Researcher: The target is a DUF305 domain-containing protein from Pseudomonadota: MAAPNPTDPPATQGYKKSMNDMMANMPTFTGEADADFMRQMKGHHQAAIAMAETELRYGEDPQARALAAKIIRDQRAEIAEIDTWLAAKK

The starting nanobody is: QVQLQESGGGLVQAGGSLRLSCAASGNTSDIILMGWYRQAPGKEREFVAGIVREFTGIADSVKGRFTISRDNAKNTVYLQMNSLKPEDTAVYYCAARDFFSPDHYWGQGTQVTVSS

Predicted complex (target, then binder):
């Protein structure tokens, strides 16, 4: 767990929150390999998107910001694919 | 916002086929997922099929009988329903989701009735 510190800069607070939220919301394991991959990978993607949003809010470097924007686009689409796969298995 | 209009429902005999259409209008450039759900009387709405970019998902209960396709130029998705059974009788809803919200946009629904 990345402990919050009141003196952290806003970006650091955002990055720590992303990690803590991922751990707090970790899906339970079923023992089925494909389902476990999909459910866990969704959680990782949600955290990566949150980190990228923090970078776009506070970051200034054009290359880092461009990577963050690409992460958001690609991983939101992948979450939708994961959700579709999970819905199909019900 | 996004509006969805279904068409193609109706009454068909078991073993028959129907093709449902769903046209999306409004702010469609941010839509990432389009698909179909259905709800039979007294049951919960259940997933039927969905399409995201090149990825498609088909519910196990209809695999091999139903297929989903999309015409991006028309912002339209299709559900081809073959070998229909009485248990496929339901209201079929078009659904869409954009990049910005986990919530679905829903169409009004179209009735499909499969007689034995």
């Amino acid at each position: 767990m990345a402990a919050p510190n009141p003196t952290d800069p806003p970006a650091t607070q955002g990055y720590k929150k992303s990690m803590n939220d991922m751990m707090a919301n970790m899906p339970t394991f079923t023992g089925e390999a494909d389902a476990d991959f999909m459910r866990q990978m969704k959680g990782h993607h949600q955290a990566a998107i949150a980190m990228a949003e923090t970078e776009l809010r506070y970051g200034e470097d054009p290359q880092a910001r461009a990577l963050a924007a690409k992460i958001i686009r690609d991983q939101r689409a992948e979450i939708a694919e994961i959700d579709t796969w999970l819905a199909a298995k019900k | 916002q996004v509006q969805l209009q279904e068409s193609g429902g109706g009454l068909v005999q078991a073993g028959g086929s129907l093709r449902l259409s769903c046209a999306a209008s409004g702010n469609t450039s941010d839509i990432i997922l389009m698909g179909w759900y259905r709800q039979a009387p007294g049951k919960e709405r259940e997933f039927v099929a969905g399409i995201v970019r090149e990825f498609t998902g088909i519910a196990d209960s209809v695999k091999g009988r139903f297929t989903i396709s999309r015409d991006n130029a028309k912002n339209t998705v299709y559900l081809q329903m073959n070998s229909l059974k009485p248990e496929d009788t339901a209201v079929y809803y078009c659904a869409a989701r954009d990049f910005f919200s986990p919530d679905h946009y829903w169409g009004q629904g179209t009735q499909v009735t499969v007689s034995s």

How does it sit on the target?

Modeller: Every structure and outcome here is computed, with no binding measurement behind it. Numbering runs sequentially along each chain, without an antibody scheme.

The nanobody lies against a helical stretch. Its I32, in CDR1, rests on target A77 and A80. In CDR2, V52 and F55 cover target A80, E81, T84 and W85 between them, and R53 forms a salt bridge with E81. In CDR3, R97 pairs with target D83 and F99 leans on R76. Framework F47 meets target T84, A87 and A88, while binder D60 shares a backbone hydrogen bond with A88, and binder K63 sits near the target's similarly charged K89.

Researcher: What does G57Y+F99L do?

Modeller: Binder G57 only grazes target T84 and A88, and F99 lies on R76. The mutant is predicted to bind better and becomes the template. Y57 lies against target E81, T84 and W85, and L99 against R73, R76 and A77. Binder V52 gains T84, while F55 loses W85. Tyrosine plausibly fills space that glycine leaves empty, though either change could be responsible.

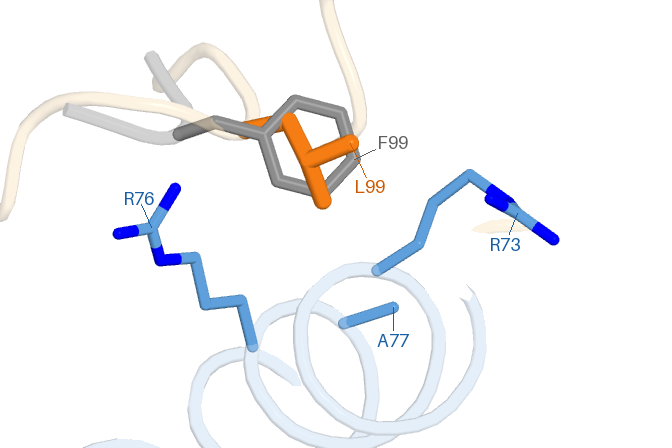
F99L beside target R73, R76 and A77, with the old side chain gray, the new one orange and target residues blue. Each close-up shows one of several predicted models, with close polar atoms joined by dashes; a bond that most other predictions lack is treated as absent in the text.

Researcher: And I32D+V52I?

Modeller: Binder I32 covers target A77 and A80, and V52 covers A80, E81 and T84. Predicted affinity is far lower, and no reliable pose emerges. Burying a charge against alanines may be costly, or the larger isoleucine may crowd the helix.

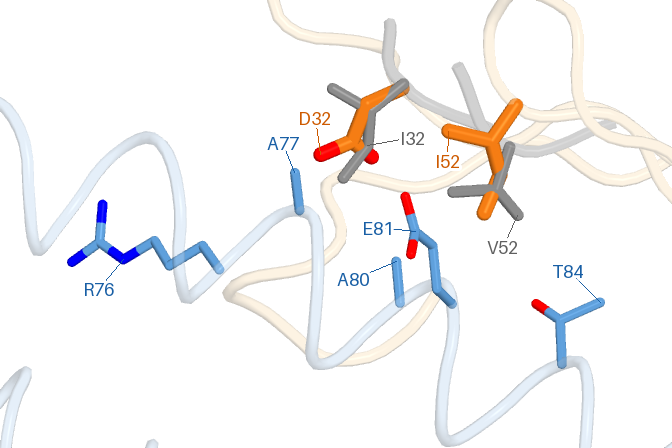
V52I and I32D, overlaid on the template's pose, with target R76, A77, A80, E81 and T84.

Researcher: How about I32V+F55I+L99R?

Modeller: Binder I32 meets the same two alanines, F55 touches target E81, and L99 touches R73, R76 and A77. This combination is predicted to be strongly deleterious, and its placement is uncertain. Repulsion between the new arginine and the target's arginines is one possible cause.

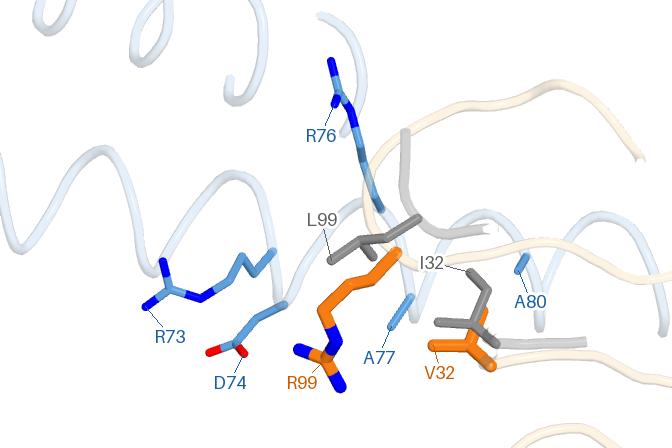
L99R and I32V with target R73, D74, R76, A77 and A80.

Researcher: What happens with L33F+Y57H?

Modeller: Binder L33 brushes target A80 and T84, while Y57 spans E81, T84 and W85. The mutant is predicted to bind worse. F33 settles on T84 and H57 keeps T84 and W85, but H57 misses E81 and binder L99 loses R73. The smaller, more polar ring may cover this patch less well.

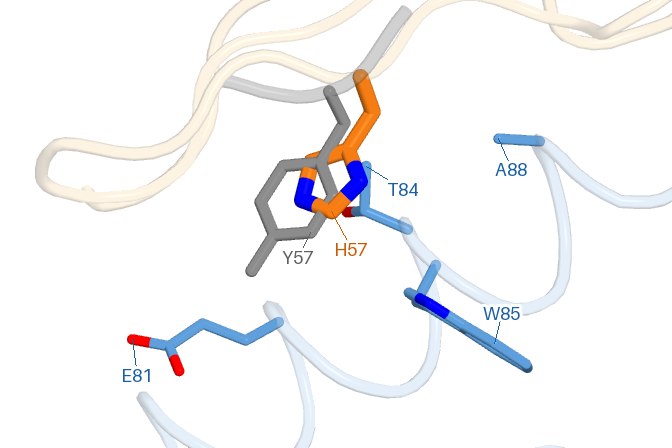
Y57H with target E81, T84, W85 and A88.

Researcher: And S29D+F55N+F100E?

Modeller: Binder S29 has no lasting contact, F55 rests on target E81, and F100 skims R76. Predicted affinity is higher, so this becomes the template. D29 stays clear of the target, and N55 and E100 only brush E81 and R76, respectively. The contacts do not explain the gain, though added negative charge might suit the target's arginines.

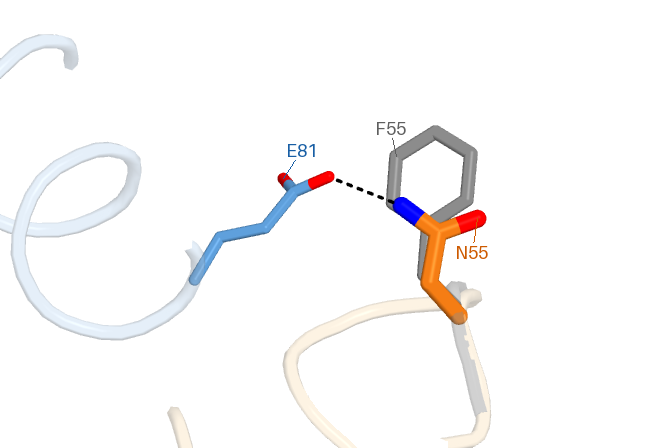
F55N beside target E81.

Researcher: What about Y57A+I58Y+R97Q?

Modeller: Binder Y57 covers target E81, T84 and W85, I58 grazes A88, and R97 lies across A80 to pair with D83. The mutant is predicted to bind far worse and has no dependable pose. Removing both the ring and the charge probably takes away two supports at once.

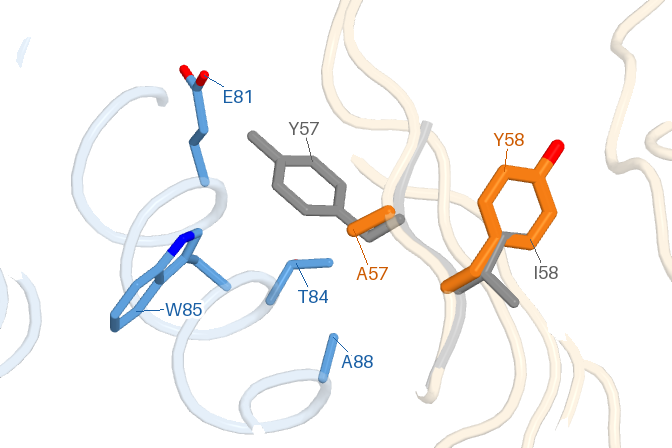
Y57A and I58Y with target E81, T84, W85 and A88.

Researcher: How does I32V+E54S fare?

Modeller: In this template, binder I32 touches target A80, and E54 has no steady partner. The pair is predicted to be neutral and is not kept. V32 touches target A77 instead, and S54 remains free. A smaller hydrophobic residue seems acceptable at 32, which points to F55I or L99R as the trouble in I32V+F55I+L99R.

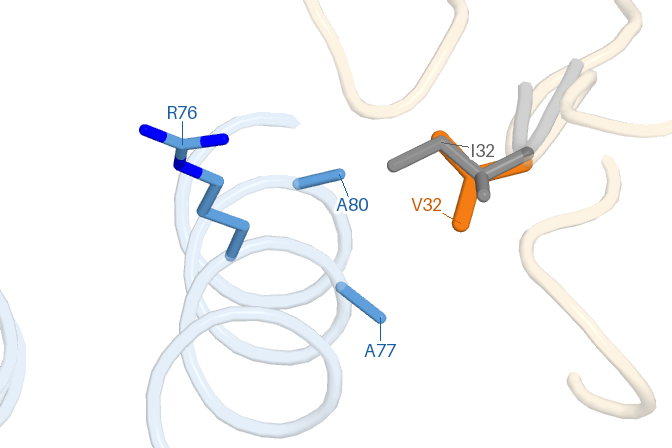
I32V with target R76, A77 and A80.

Researcher: And Y57W+A59I+R97V?

Modeller: Binder Y57 sits on target E81, T84 and W85, A59 skims A88, and R97 engages A80 and D83. Predicted affinity is much lower, with no trustworthy placement. Valine cannot make the salt bridge, and the bulkier CDR2 residues may also fit poorly.

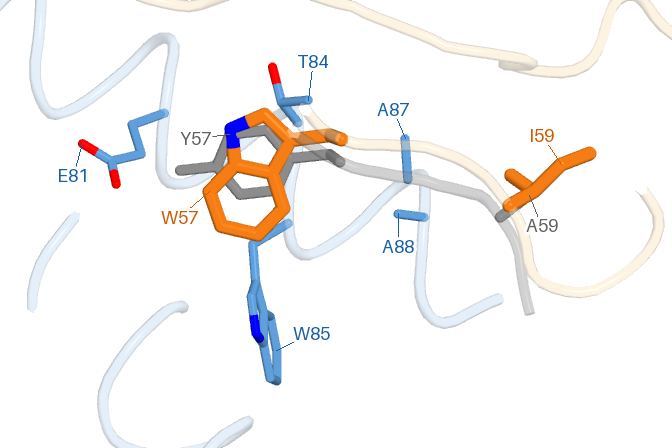
Y57W and A59I with target E81, T84, W85, A87 and A88.

Researcher: What does L33F+Y57M give?

Modeller: Binder L33 lightly touches target A80 and T84, and Y57 covers E81, T84 and W85. Predicted affinity is about the same, so the template stays. F33 rests on T84, and M57 keeps all three of tyrosine's partners. L33F also accompanies histidine in the earlier mutant, albeit on another template, so the comparison suggests that reaching across this patch matters more than having a ring.

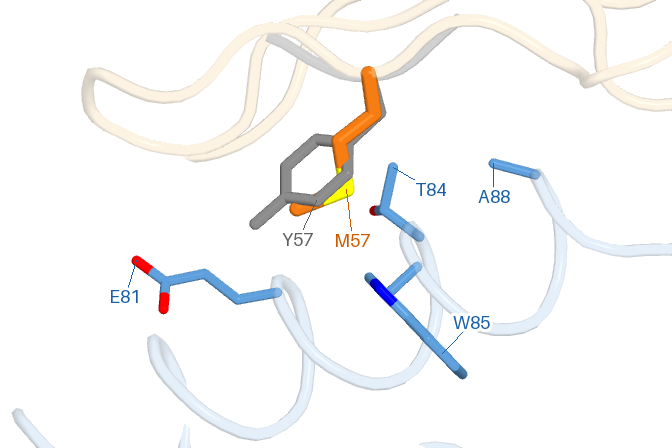
Y57M with target E81, T84, W85 and A88.

Researcher: And I58L+R97S?

Modeller: Binder I58 grazes target A88, while R97 contacts A80 and pairs with D83. These changes are predicted to be deleterious. L58 still only grazes A88, but S97 has no stable contact, and binder Y57 loses E81. The likelier cause is serine, which is too short and lacks the charge to replace arginine.

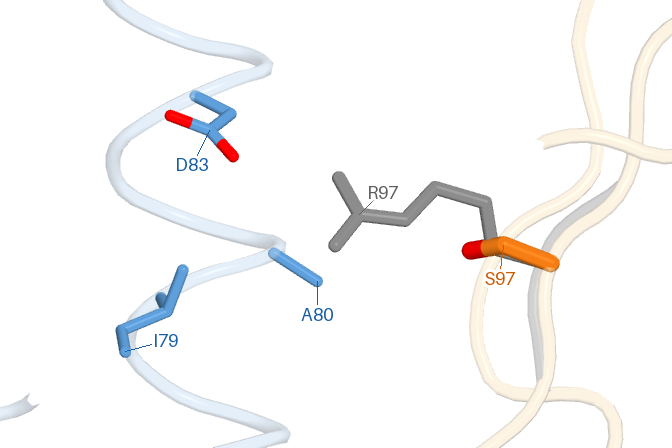
R97S with target I79, A80 and D83.

Researcher: What of V52L+Y57W+R97F?

Modeller: Binder V52 meets target A80, E81 and T84; Y57 meets E81, T84 and W85; and R97 meets A80 and D83. The mutant is predicted to bind much worse and cannot be placed with confidence. Two enlarged side chains may crowd each other over the helix, while phenylalanine offers D83 no countercharge.

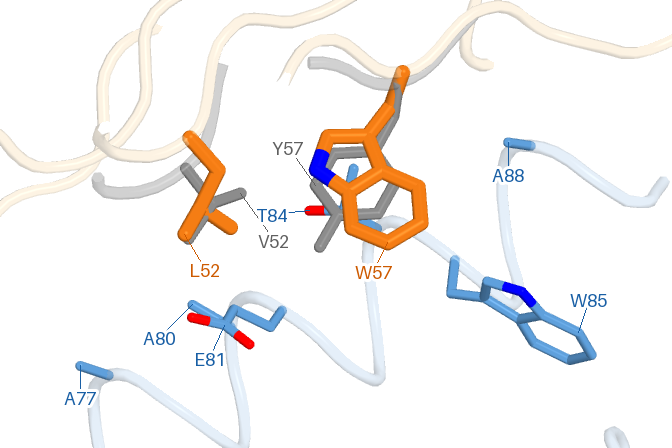
V52L and Y57W with target A77, A80, E81, T84, W85 and A88.

Researcher: How about Y57A+R97Q, leaving I58 in place?

Modeller: Binder Y57 again starts on target E81, T84 and W85, and R97 on A80 and D83. Predicted affinity is far lower. A57 retains only T84, and Q97 just brushes A80, with no salt bridge. The large drop therefore does not require I58Y, and probably reflects these lost contacts.

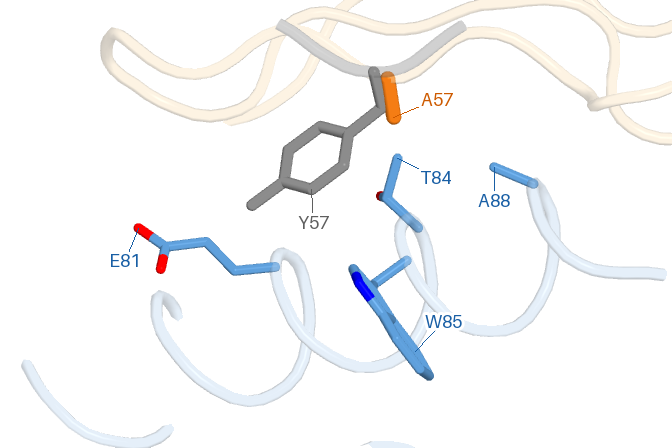
Y57A with target E81, T84, W85 and A88.

Researcher: And N55H+A59I?

Modeller: Binder N55 makes slight contact with target E81, as A59 does with A88. This mutant is predicted to bind worse. H55 lies against E81 and hydrogen-bonds to it, and I59 presses on A88. Elsewhere, however, binder R53 loses target A77, D60 loses its backbone bond to A88, and K63 no longer sits close to K89. The added bulk may shift the nanobody, costing more than the new contacts repay.

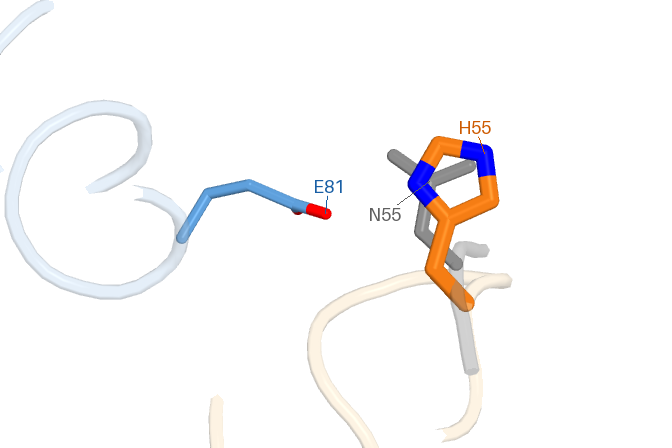
N55H beside target E81.

Researcher: What happens with N55Y+L99D?

Modeller: Binder N55 skims target E81, while L99 lies against R73, R76 and A77 and has a backbone hydrogen bond with R76. The pair is predicted to be highly deleterious, leaving no reliable pose. Aspartate might look suited to nearby arginines, but their long nonpolar stems may be better served by leucine. The tyrosine could contribute too.

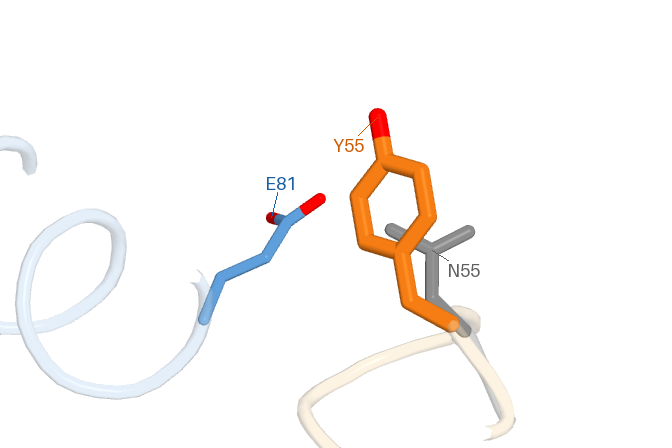
N55Y, overlaid on the template's pose, beside target E81.

Researcher: And D98L+P102G?

Modeller: Neither of these CDR3 residues touches the target consistently. The changes are predicted to be beneficial and enter the template. L98 and G102 have no steady contacts either, but binder D60 gains a salt bridge with target K89, and E100 a backbone hydrogen bond with R76. The effect looks indirect, perhaps through a reshaped loop that lets the nanobody settle differently.

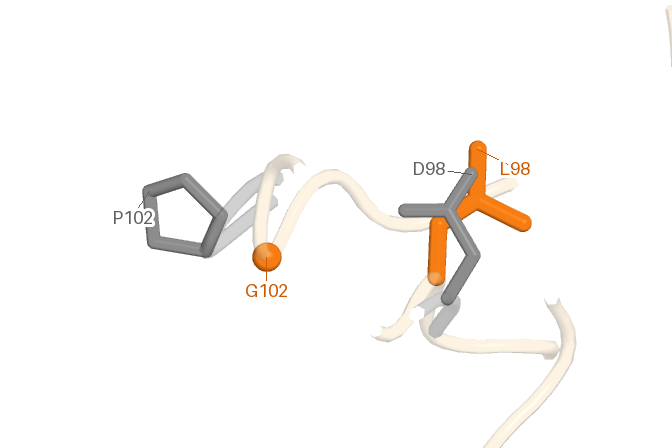
D98L and P102G, with no target residue close enough to be drawn.

Researcher: What does D29S+Y57A do?

Modeller: Binder D29 has no steady partner, and Y57 covers target E81, T84 and W85. Predicted affinity is far lower. S29 remains free, A57 merely grazes T84 and A88, and binder N55 loses the hydrogen bond it makes to E81 in this template. With R97 retained and position 29 out of contact, losing the tyrosine is the likeliest cause.

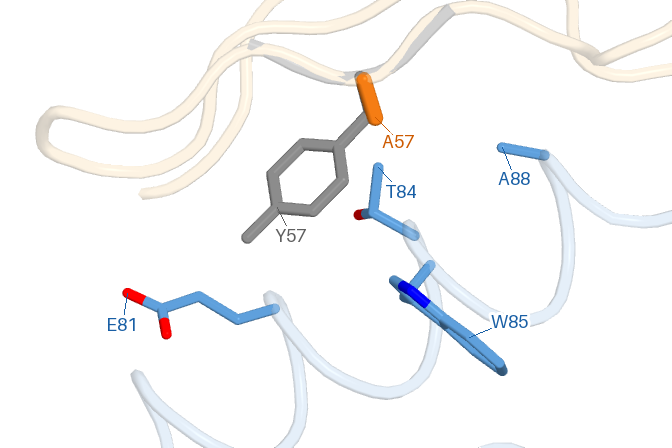
Y57A with target E81, T84, W85 and A88.

Researcher: Which design comes out best overall?

Modeller: The one carrying S29D+F55N+G57Y+D98L+F99L+F100E+P102G. It is predicted to bind far better than the start, with a confidently modelled interface. Its sequence is: QVQLQESGGGLVQAGGSLRLSCAASGNTDDIILMGWYRQAPGKEREFVAGIVRENTYIADSVKGRFTISRDNAKNTVYLQMNSLKPEDTAVYYCAARLLESGDHYWGQGTQVTVSS

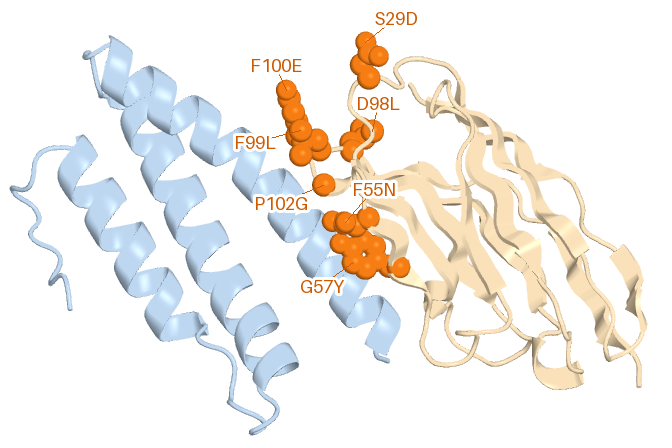
The final complex, with the target pale blue, the binder pale orange and side chains that differ from the start as orange spheres.

Researcher: So what does this target want from a binder?

Modeller: The predictions favor nonpolar cover along the helical face, with salt bridges beside it. Binder I32 and V52 put compact hydrophobic side chains over target A77 and A80, and F47 covers T84, A87 and A88, though no mutant probes it. Position 57 is best served by tyrosine or methionine reaching across target E81, T84 and W85, and leucine at 99 suits R76 and A77. Binder R97 pairs with target D83, R53 with E81, and D60 with K89, while a small polar residue at 55 can hydrogen-bond to E81. CDR3 residues outside the interface also appear to matter.

Because the changes come in groups, individual blame is an inference. Still, the predictions argue against shrinking position 57 to alanine, replacing R97, putting charge at 32 or 99, and adding bulk at 52 or 59.